The target is the MIP18 family-like domain-containing protein from Thermoproteota.

Target sequence: MSSEDVKKKIIDLLKTVYDPEIPINIYDLGLVYNIEVEGNTINVTLGLTTPFCPMAFMVVQQAEHILKQSFPDKEIKVNLDLERIWNPQMMTEEGRRLFKILYGYDPAEKTA

Starting minibinder sequence: SEREIARLRRRIRRVSRKMRGVMRAIAEVLEKSEGEDPETQKAFDALLDVLQENQKQMQEILEKLVAAEEELQNQ

Modelled complex:
């Protein structure tokens, strides 16, 4: 399995992990900042929609859990980037579309 | 239909509340434990399984919502 095939599978798995405050998966929220596959190690860097969120550990734990289930022989490292502040423009097109369907507006449009 | 979309939105809110409750329960298990005893591990694993089931429900509902919204736009 190539490094790019592994990355694609990782993205698909992370699309099953949802933010509890915004019911959109963390990939479409733009919270997956980096995925590195280095030999037998998978490194994933995640962001937060809310700074200092006490549920941040739950998102990390869920991502780690899902990746370990799919790659039991690999070392899985999931880390948070606490320096980047999430904004709605970081969402994928699908994330913005879902947000608009859920809440009636596109949050990445500048409002004023 | 608009009725279908409204029903799906209500279901999403219910599942979101369930997920937040499970995540809060996970946080409490992690705060109250030293992390390695077998009873804590069983509780943690069980809660993660419940969360995964809720996430599958959310994914299914969102797929139906997107389809219903596309159908309304193409009417």
């Amino acid at each position: 399995m190539s490094s790019e095939d592994v990355k694609k599978k990782i993205i698909d798995l992370l699309k099953t992990v949802y933010d509890p405050e915004i019911p959109i998966n963390i990939y479409d929220l733009g919270l997956v900042y980096n995925i590195e596959v280095e030999g037998n190690t998978i490194n994933v860097t995640l962001g937060l929609t809310t700074p200092f969120c006490p549920m941040a550990f739950m998102v990390v734990q869920q991502a780690e859990h899902i990746l370990k289930q799919s790659f039991p022989d690999k070392e899985i490292k999931v880390n948070l980037d606490l320096e980047r502040i999430w904004n709605p423009q970081m969402m994928t097109e699908e994330g913005r579309r879902l947000f608009k369907i859920l809440y009636g507006y596109d949050p990445a449009e500048k409002t004023a | 239909s608009e009725r279908e979309i409204a029903r799906l939105r209500r279901r999403i809110r219910r599942v979101s509340r369930k997920m937040r409750g499970v995540m809060r329960a996970i946080a409490e298990v992690l705060e109250k434990s030293e992390g390695e005893d077998p009873e804590t591990q069983k509780a943690f694993d069980a809660l993660l399984d419940v969360l995964q089931e809720n996430q599958k429900q959310m994914q299914e509902i969102l797929e139906k919502l997107v389809a219903a919204e596309e159908e309304l736009q193409n009417q």

All structures and binding outcomes described here were computed, and none was measured experimentally.

## Candidate 1: A27I

A27, in the binder's first helix, only grazed target M58. With the swap A27I, predicted affinity increased, making this the best design so far. The isoleucine rested against target P54 and M55, probably covering a nonpolar patch that alanine was too short to reach.

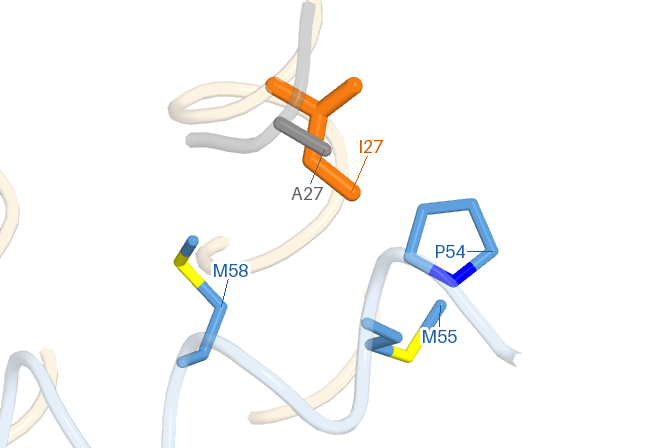
A27I near target P54, M55 and M58, with the old side chain gray, the new one orange and target residues blue. Throughout, dashed lines are the polar contacts of just the one model drawn; the discussion ignores those that don't recur across predictions.

## Candidate 2: Q52L

Q52L replaced a second-helix glutamine that touched target I66 and hydrogen-bonded to target Q69. The candidate ranked far lower than the best design so far. Leucine kept the I66 contact, but its side chain cannot form hydrogen bonds, suggesting that the link to Q69 mattered.

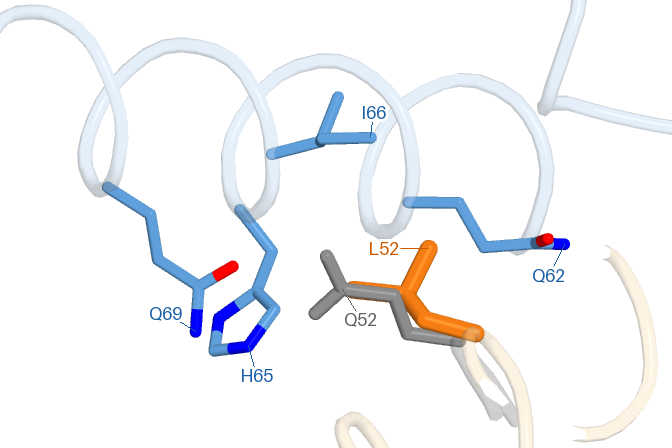
Q52L with target Q62, H65, I66 and Q69.

## Candidate 3: Q52N

Q52N shortened the same glutamine, the partner of target I66 and Q69, while preserving its amide. It came out far behind in the prediction. Asparagine merely brushed target Q62 and I66 and made no bond to Q69, so the amide apparently needed glutamine's reach.

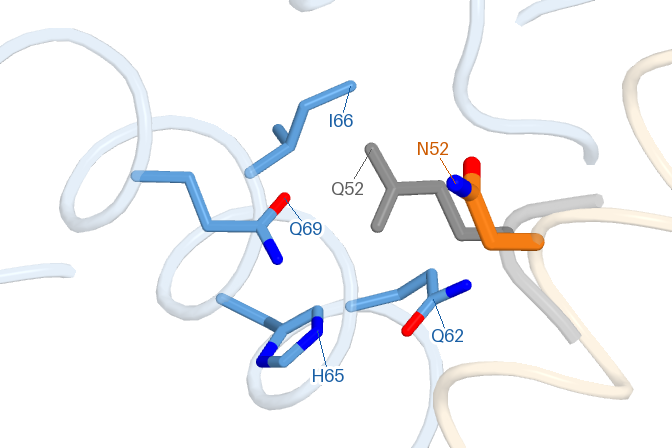
Q52N beside target Q62, H65, I66 and Q69.

## Candidate 4: R9W

In the first helix, R9W replaced an arginine that hydrogen-bonded to the backbone of target I101 and L102. The result was a much poorer predicted binder, with no reliable placement on the target. A rigid, bulky ring was probably ill suited to replace a flexible hydrogen-bond donor.

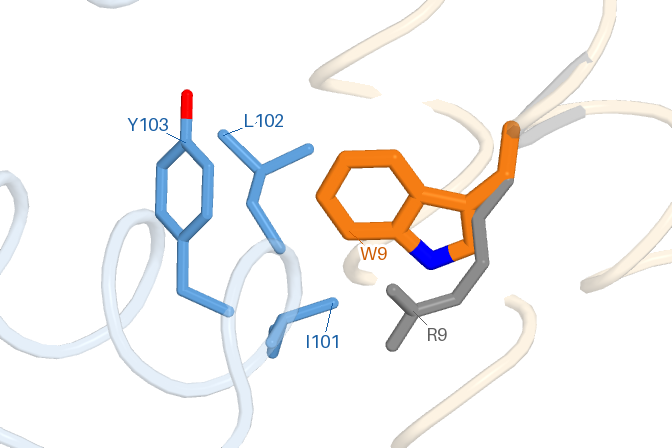
R9W laid onto the earlier design's pose, with target I101, L102 and Y103.

## Candidate 5: L51A

L51A trimmed a second-helix leucine that lay against target Q62. Predicted affinity decreased. Alanine scarcely reached Q62, and binder I27 lost its contacts with target P54 and M55, suggesting that the larger side chain helped seat both helices.

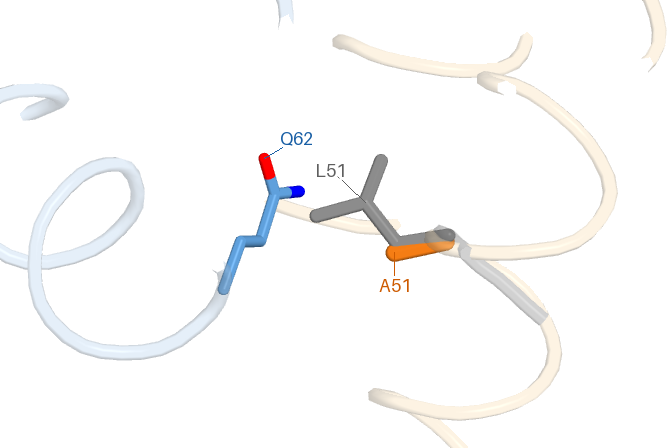
L51A next to target Q62.

## Candidate 6: F44H, M58I, E69L

These swaps altered the second helix, where binder F44 touched target Q61, binder M58 met target Y18 and P23, and binder E69 met target I101. The candidate ranked lower. The binder shifted, and although L69 still reached target I101, neither H44 nor I58 held a steady contact. Lost packing may explain the decline, but no single swap could be blamed.

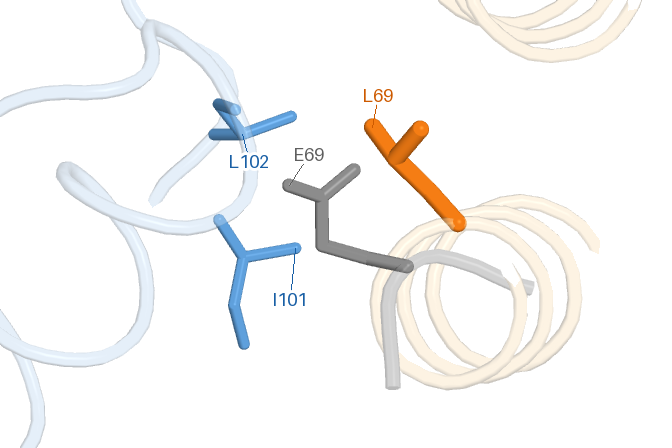
E69L with target I101 and L102, the old binder laid onto the new pose.

## Candidate 7: R20L, Q52E, L62Q

Before these swaps, first-helix R20 touched target M55, binder Q52 engaged target I66 and Q69, and second-helix L62 lay against target Y18. Together they were expected to reduce affinity greatly. Binder L20 met target P20, while binder Q62 touched target Y18 and L98 and bonded to the P23 backbone. Binder E52 kept the I66 contact but lacked the Q69 bond, a plausible cause given the earlier swaps there.

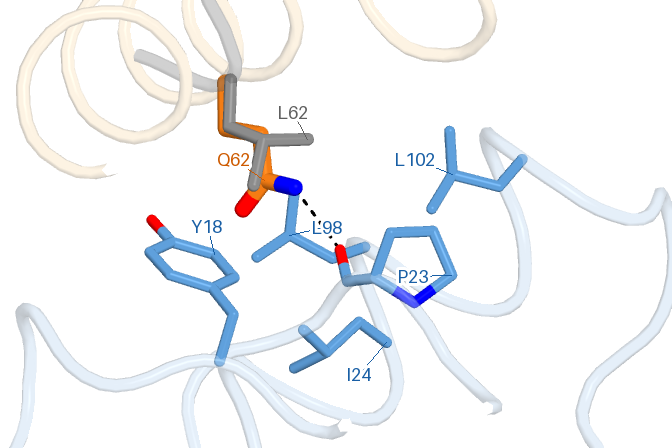
L62Q among target Y18, P23, I24, L98 and L102.

## Candidate 8: L48V

L48V shortened a second-helix residue spanning target Q61 and H65. This candidate came out behind in the prediction. Valine reached only H65, and binder D49 lost its hydrogen bond to that histidine. Leucine's extra length likely fitted this target helix better.

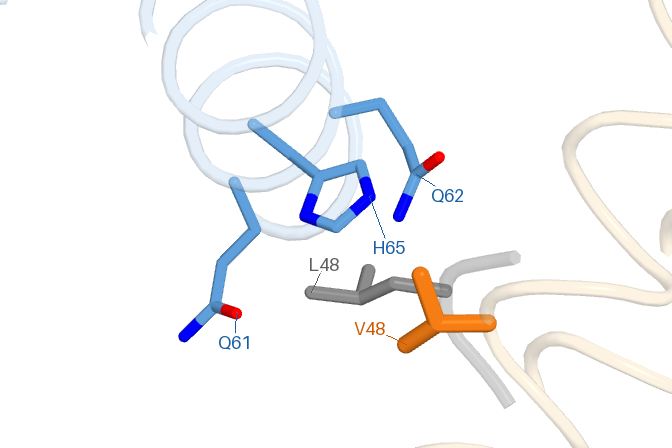
L48V facing target Q61, Q62 and H65.

## Candidate 9: L51Y, Q52M, E70Y

Among the second-helix residues swapped here, L51 touched target Q62, Q52 engaged target I66 and Q69, and E70 grazed target R97. Predicted affinity decreased sharply. In a shifted pose, binder Y51 met target M55 and M58, binder M52 only skimmed the surface, and binder Y70 had no lasting contact. Losing the Q69 bond probably contributed again.

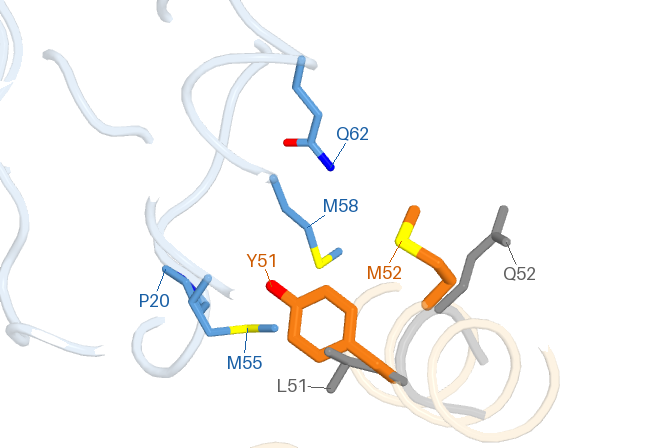
Q52M and L51Y with target P20, M55, M58 and Q62, the old binder laid onto the new pose.

## Candidate 10: F44I, L51M, V66S

These swaps replaced second-helix F44 and L51, which contacted target Q61 and Q62 respectively, and V66, which brushed target E94, L98 and I101. The ranking was essentially unchanged, and the swaps were not kept. Binder I44 hardly reached Q61, M51 preserved the Q62 contact, and S66 hydrogen-bonded to target R97. Each swap may have been tolerated, or gains may have offset losses.

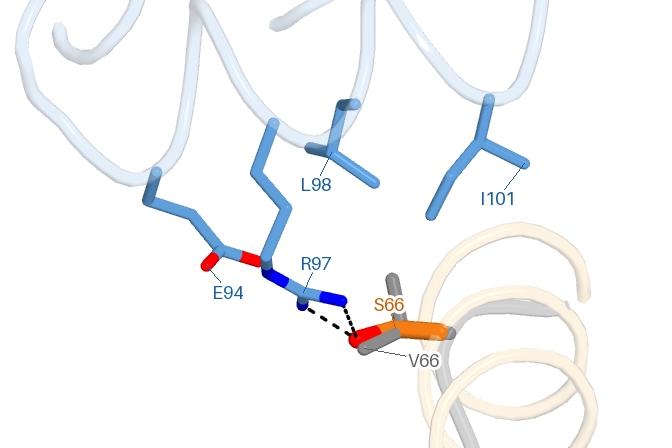
V66S near target E94, R97, L98 and I101.

## Candidate 11: R20A, L48K, E70D

This candidate changed binder R20, which touched target M55; L48, which spanned target Q61 and H65; and E70, which grazed target R97. It ranked far lower. No dependable binding arrangement emerged, so contacts could not explain the result, although placing a charge at a packing position such as 48 may have been costly.

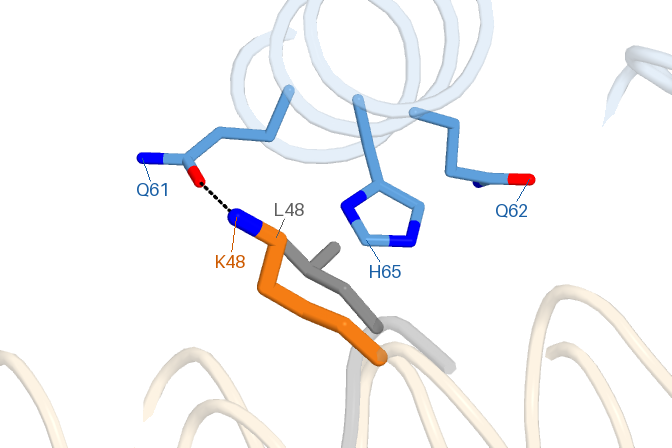
L48K with target Q61, Q62 and H65.

## Candidate 12: R20E

R20E reversed the charge of the binder arginine lying against target M55. The swap was expected to reduce affinity substantially. Glutamate made only faint contact with M55, and binder Q55 lost its bond to the target Y18 backbone. Repulsion from the target loop containing D19 and E21 was a plausible cause.

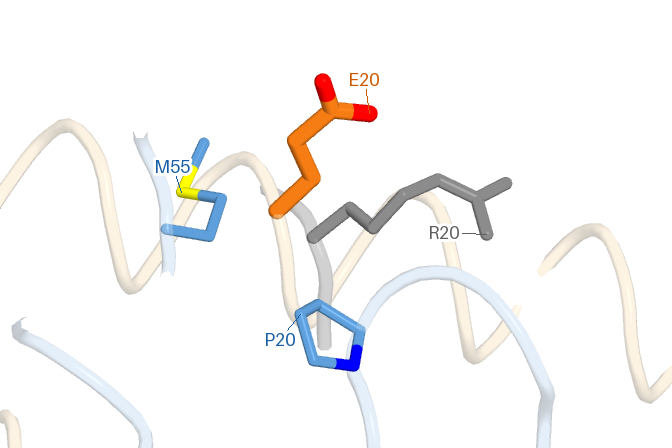
R20E beside target P20 and M55.

## Candidate 13: S16T, L51D, L65K

Of the residues swapped here, first-helix S16 had no consistent partner, while second-helix L51 and L65 touched target Q62 and I101 respectively. The candidate was a far poorer predicted binder and could not be placed with confidence. Exchanging two interface leucines for charged residues, which are costly to shield from water, probably contributed.

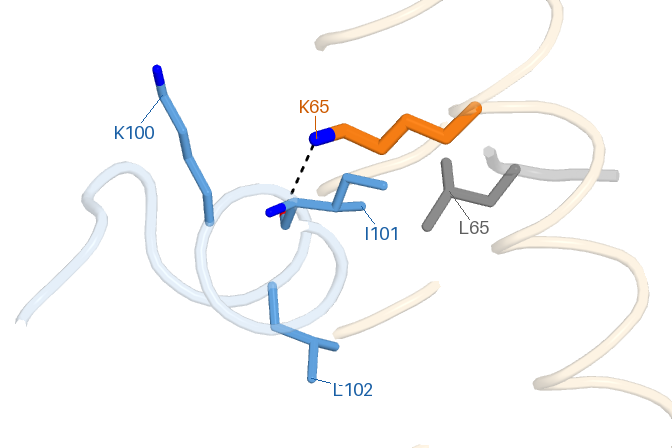
L65K near target K100, I101 and L102.

## Candidate 14: R9G, L48Q, L65V

Before these swaps, binder R9 bonded to the backbone of target I101 and L102, L48 covered target Q61 and H65, and L65 touched target I101. Predicted affinity decreased. Binder V65 retained its contact, but G9 had no steady partner and Q48 only brushed the target helix, making those two the likelier causes.

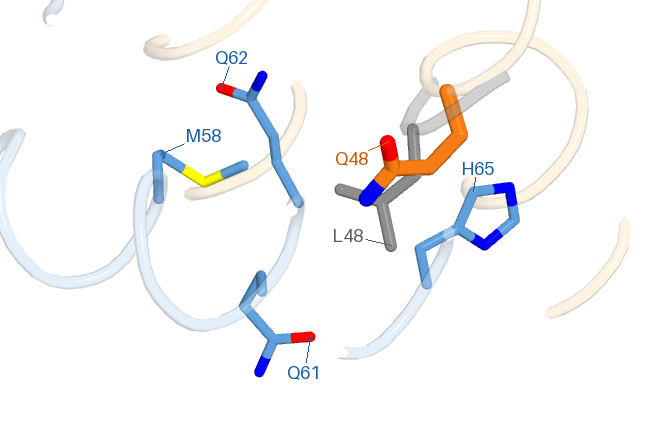
L48Q with target M58, Q61, Q62 and H65.

## Candidate 15: L65V

On its own, L65V shortened the binder leucine resting on target I101. It came out about level in the prediction and was not carried forward. Valine still touched I101, and binder E69 gained a salt bridge to target R97. This tolerance pointed to R9G, L48Q or both as the source of the preceding decline.

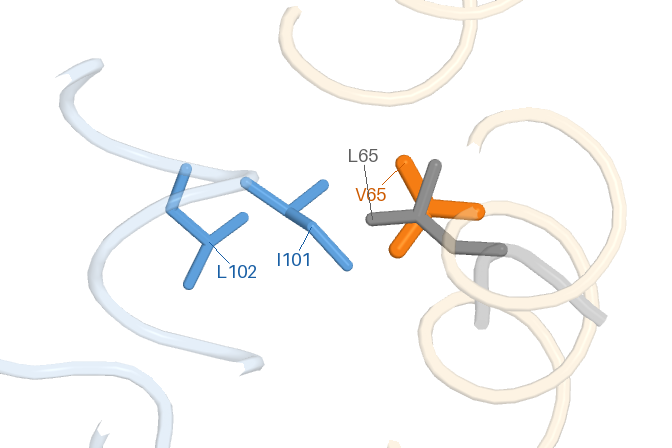
L65V beside target I101 and L102.

## Candidate 16: I26M

I26M replaced a first-helix isoleucine in contact with target M58. The candidate ranked higher and became the best design so far. Methionine kept that contact, while binder F44 also reached target M58 and binder L48 reached target Q62. The flexible, unbranched side chain may have let its neighbors settle more closely.

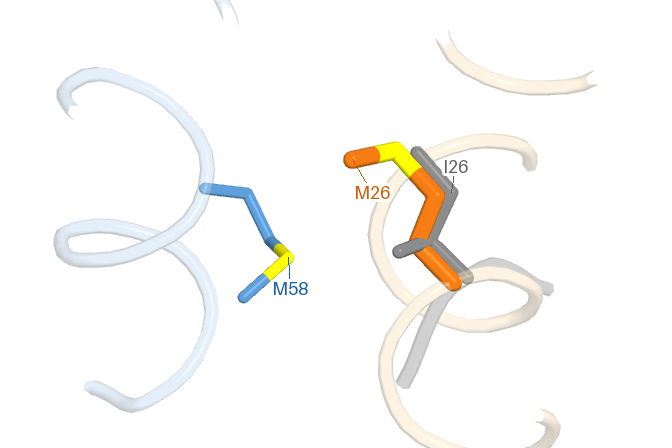
I26M next to target M58.

## Candidate 17: R9K, S16L, E69Y

In the design now carrying A27I and I26M, binder R9 bonded to the target I101 backbone, S16 grazed target P23, and E69 touched target I101. Swapping all three gave a better predicted binder, which became the best design so far. Binder K9 bonded to the backbone of target I101 and L102 and lay against L102. Binder L16 covered target P20 and P23, Y69 stayed on I101, and R20 gained a salt bridge to target E21. Covering the prolines and improving the backbone anchoring could both have helped, but no swap was tested alone.

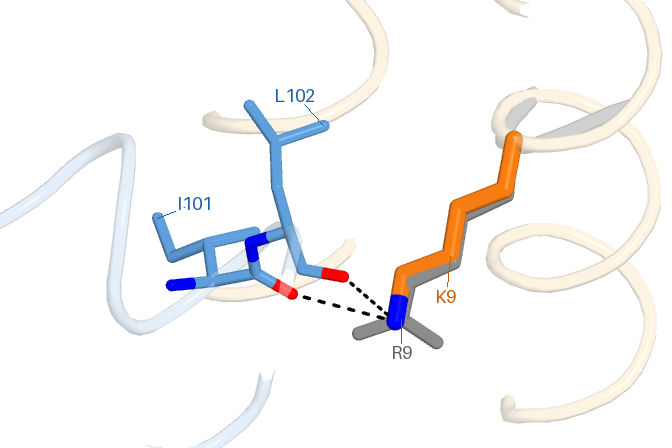
R9K with target I101 and L102.

## Candidate 18: M19D, L48Y, L65F

These swaps replaced first-helix M19, which touched target Y18; binder L48, on target Q61, Q62 and H65; and binder L65, on target I101 and L102. The candidate fell far behind in the prediction. Both aromatic replacements kept the same partners, but binder D19 had no stable contact and K9 lost its backbone bonds. An acid near the target's acidic loop, or crowding by the rings, may have been responsible.

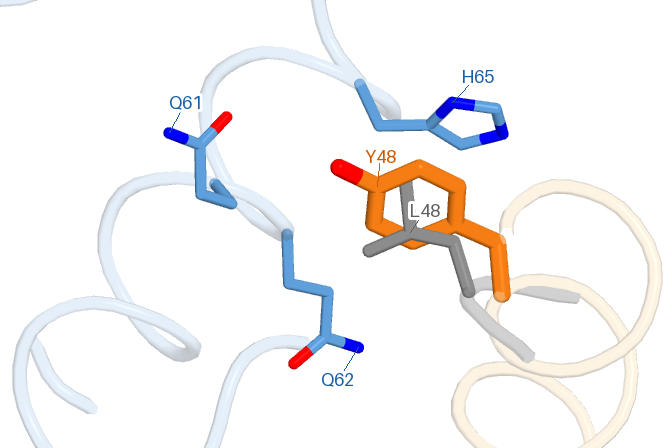
L48Y facing target Q61, Q62 and H65.

## Candidate 19: M26Q, F44Y, V50A

Here the swaps affected binder M26, which touched target M58; F44, which met target M58 and Q61; and second-helix V50, which had no regular target partner. Predicted affinity stayed about the same, and the swaps were not kept. The binder shifted, with Q26 meeting target Q62 and neither Y44 nor A50 engaging steadily. Binder K9 lost its backbone bonds, but new contacts from binder I12 and R13 to target I101 may have compensated.

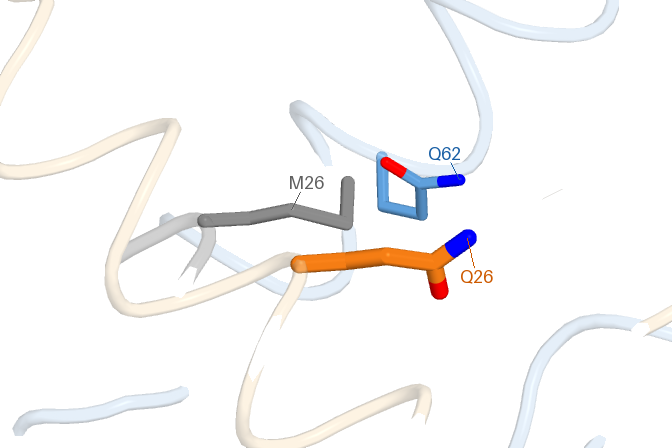
M26Q with target Q62, the old binder laid onto the new pose.

## The resulting design

Candidate 17 was the best overall. It carried R9K, S16L, I26M, A27I and E69Y, ranked far higher than the starting design, and had a confidently predicted interface.

Final sequence: SEREIARLKRRIRRVLRKMRGVMRAMIEVLEKSEGEDPETQKAFDALLDVLQENQKQMQEILEKLVAAYEELQNQ

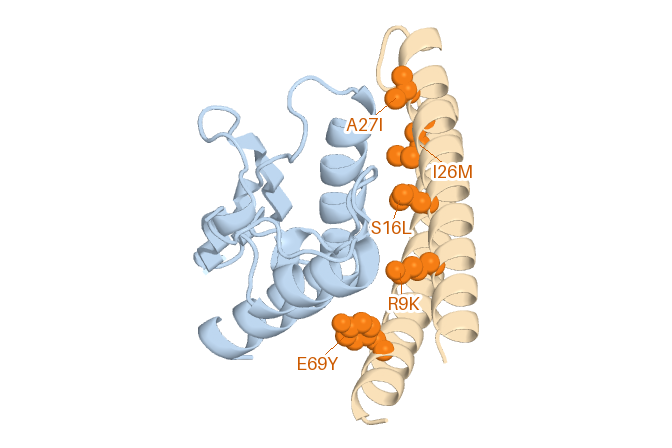
The final complex, with the target pale blue, the binder pale orange and side chains that differ from the start as orange spheres.

The predictions favored nonpolar coverage of target P54, M55 and M58 by the binder's first helix, with isoleucine at 27 and methionine at 26 alongside M23. Leucine at 16, over target P20 and P23, belonged to a favorable combination. Binder M19, Q55, M58, Q59 and L62 surrounded target Y18, although none was varied alone. On the second helix, leucine was preferred at 48, and position 51 appeared to need leucine or a similar side chain such as methionine. Position 65 tolerated valine.

The favored polar residues were glutamine at binder position 52, reaching target Q69; lysine or arginine at 9, bonding to the target backbone at I101 and L102; and arginine at 20, beside target E21. Every candidate that replaced binder Q52 or R20 ranked far lower. The predictions also argued against tryptophan at 9, against shortening the leucines at 48 and 51 and, from combined swaps only, against charges at the packing positions 19, 48, 51 and 65.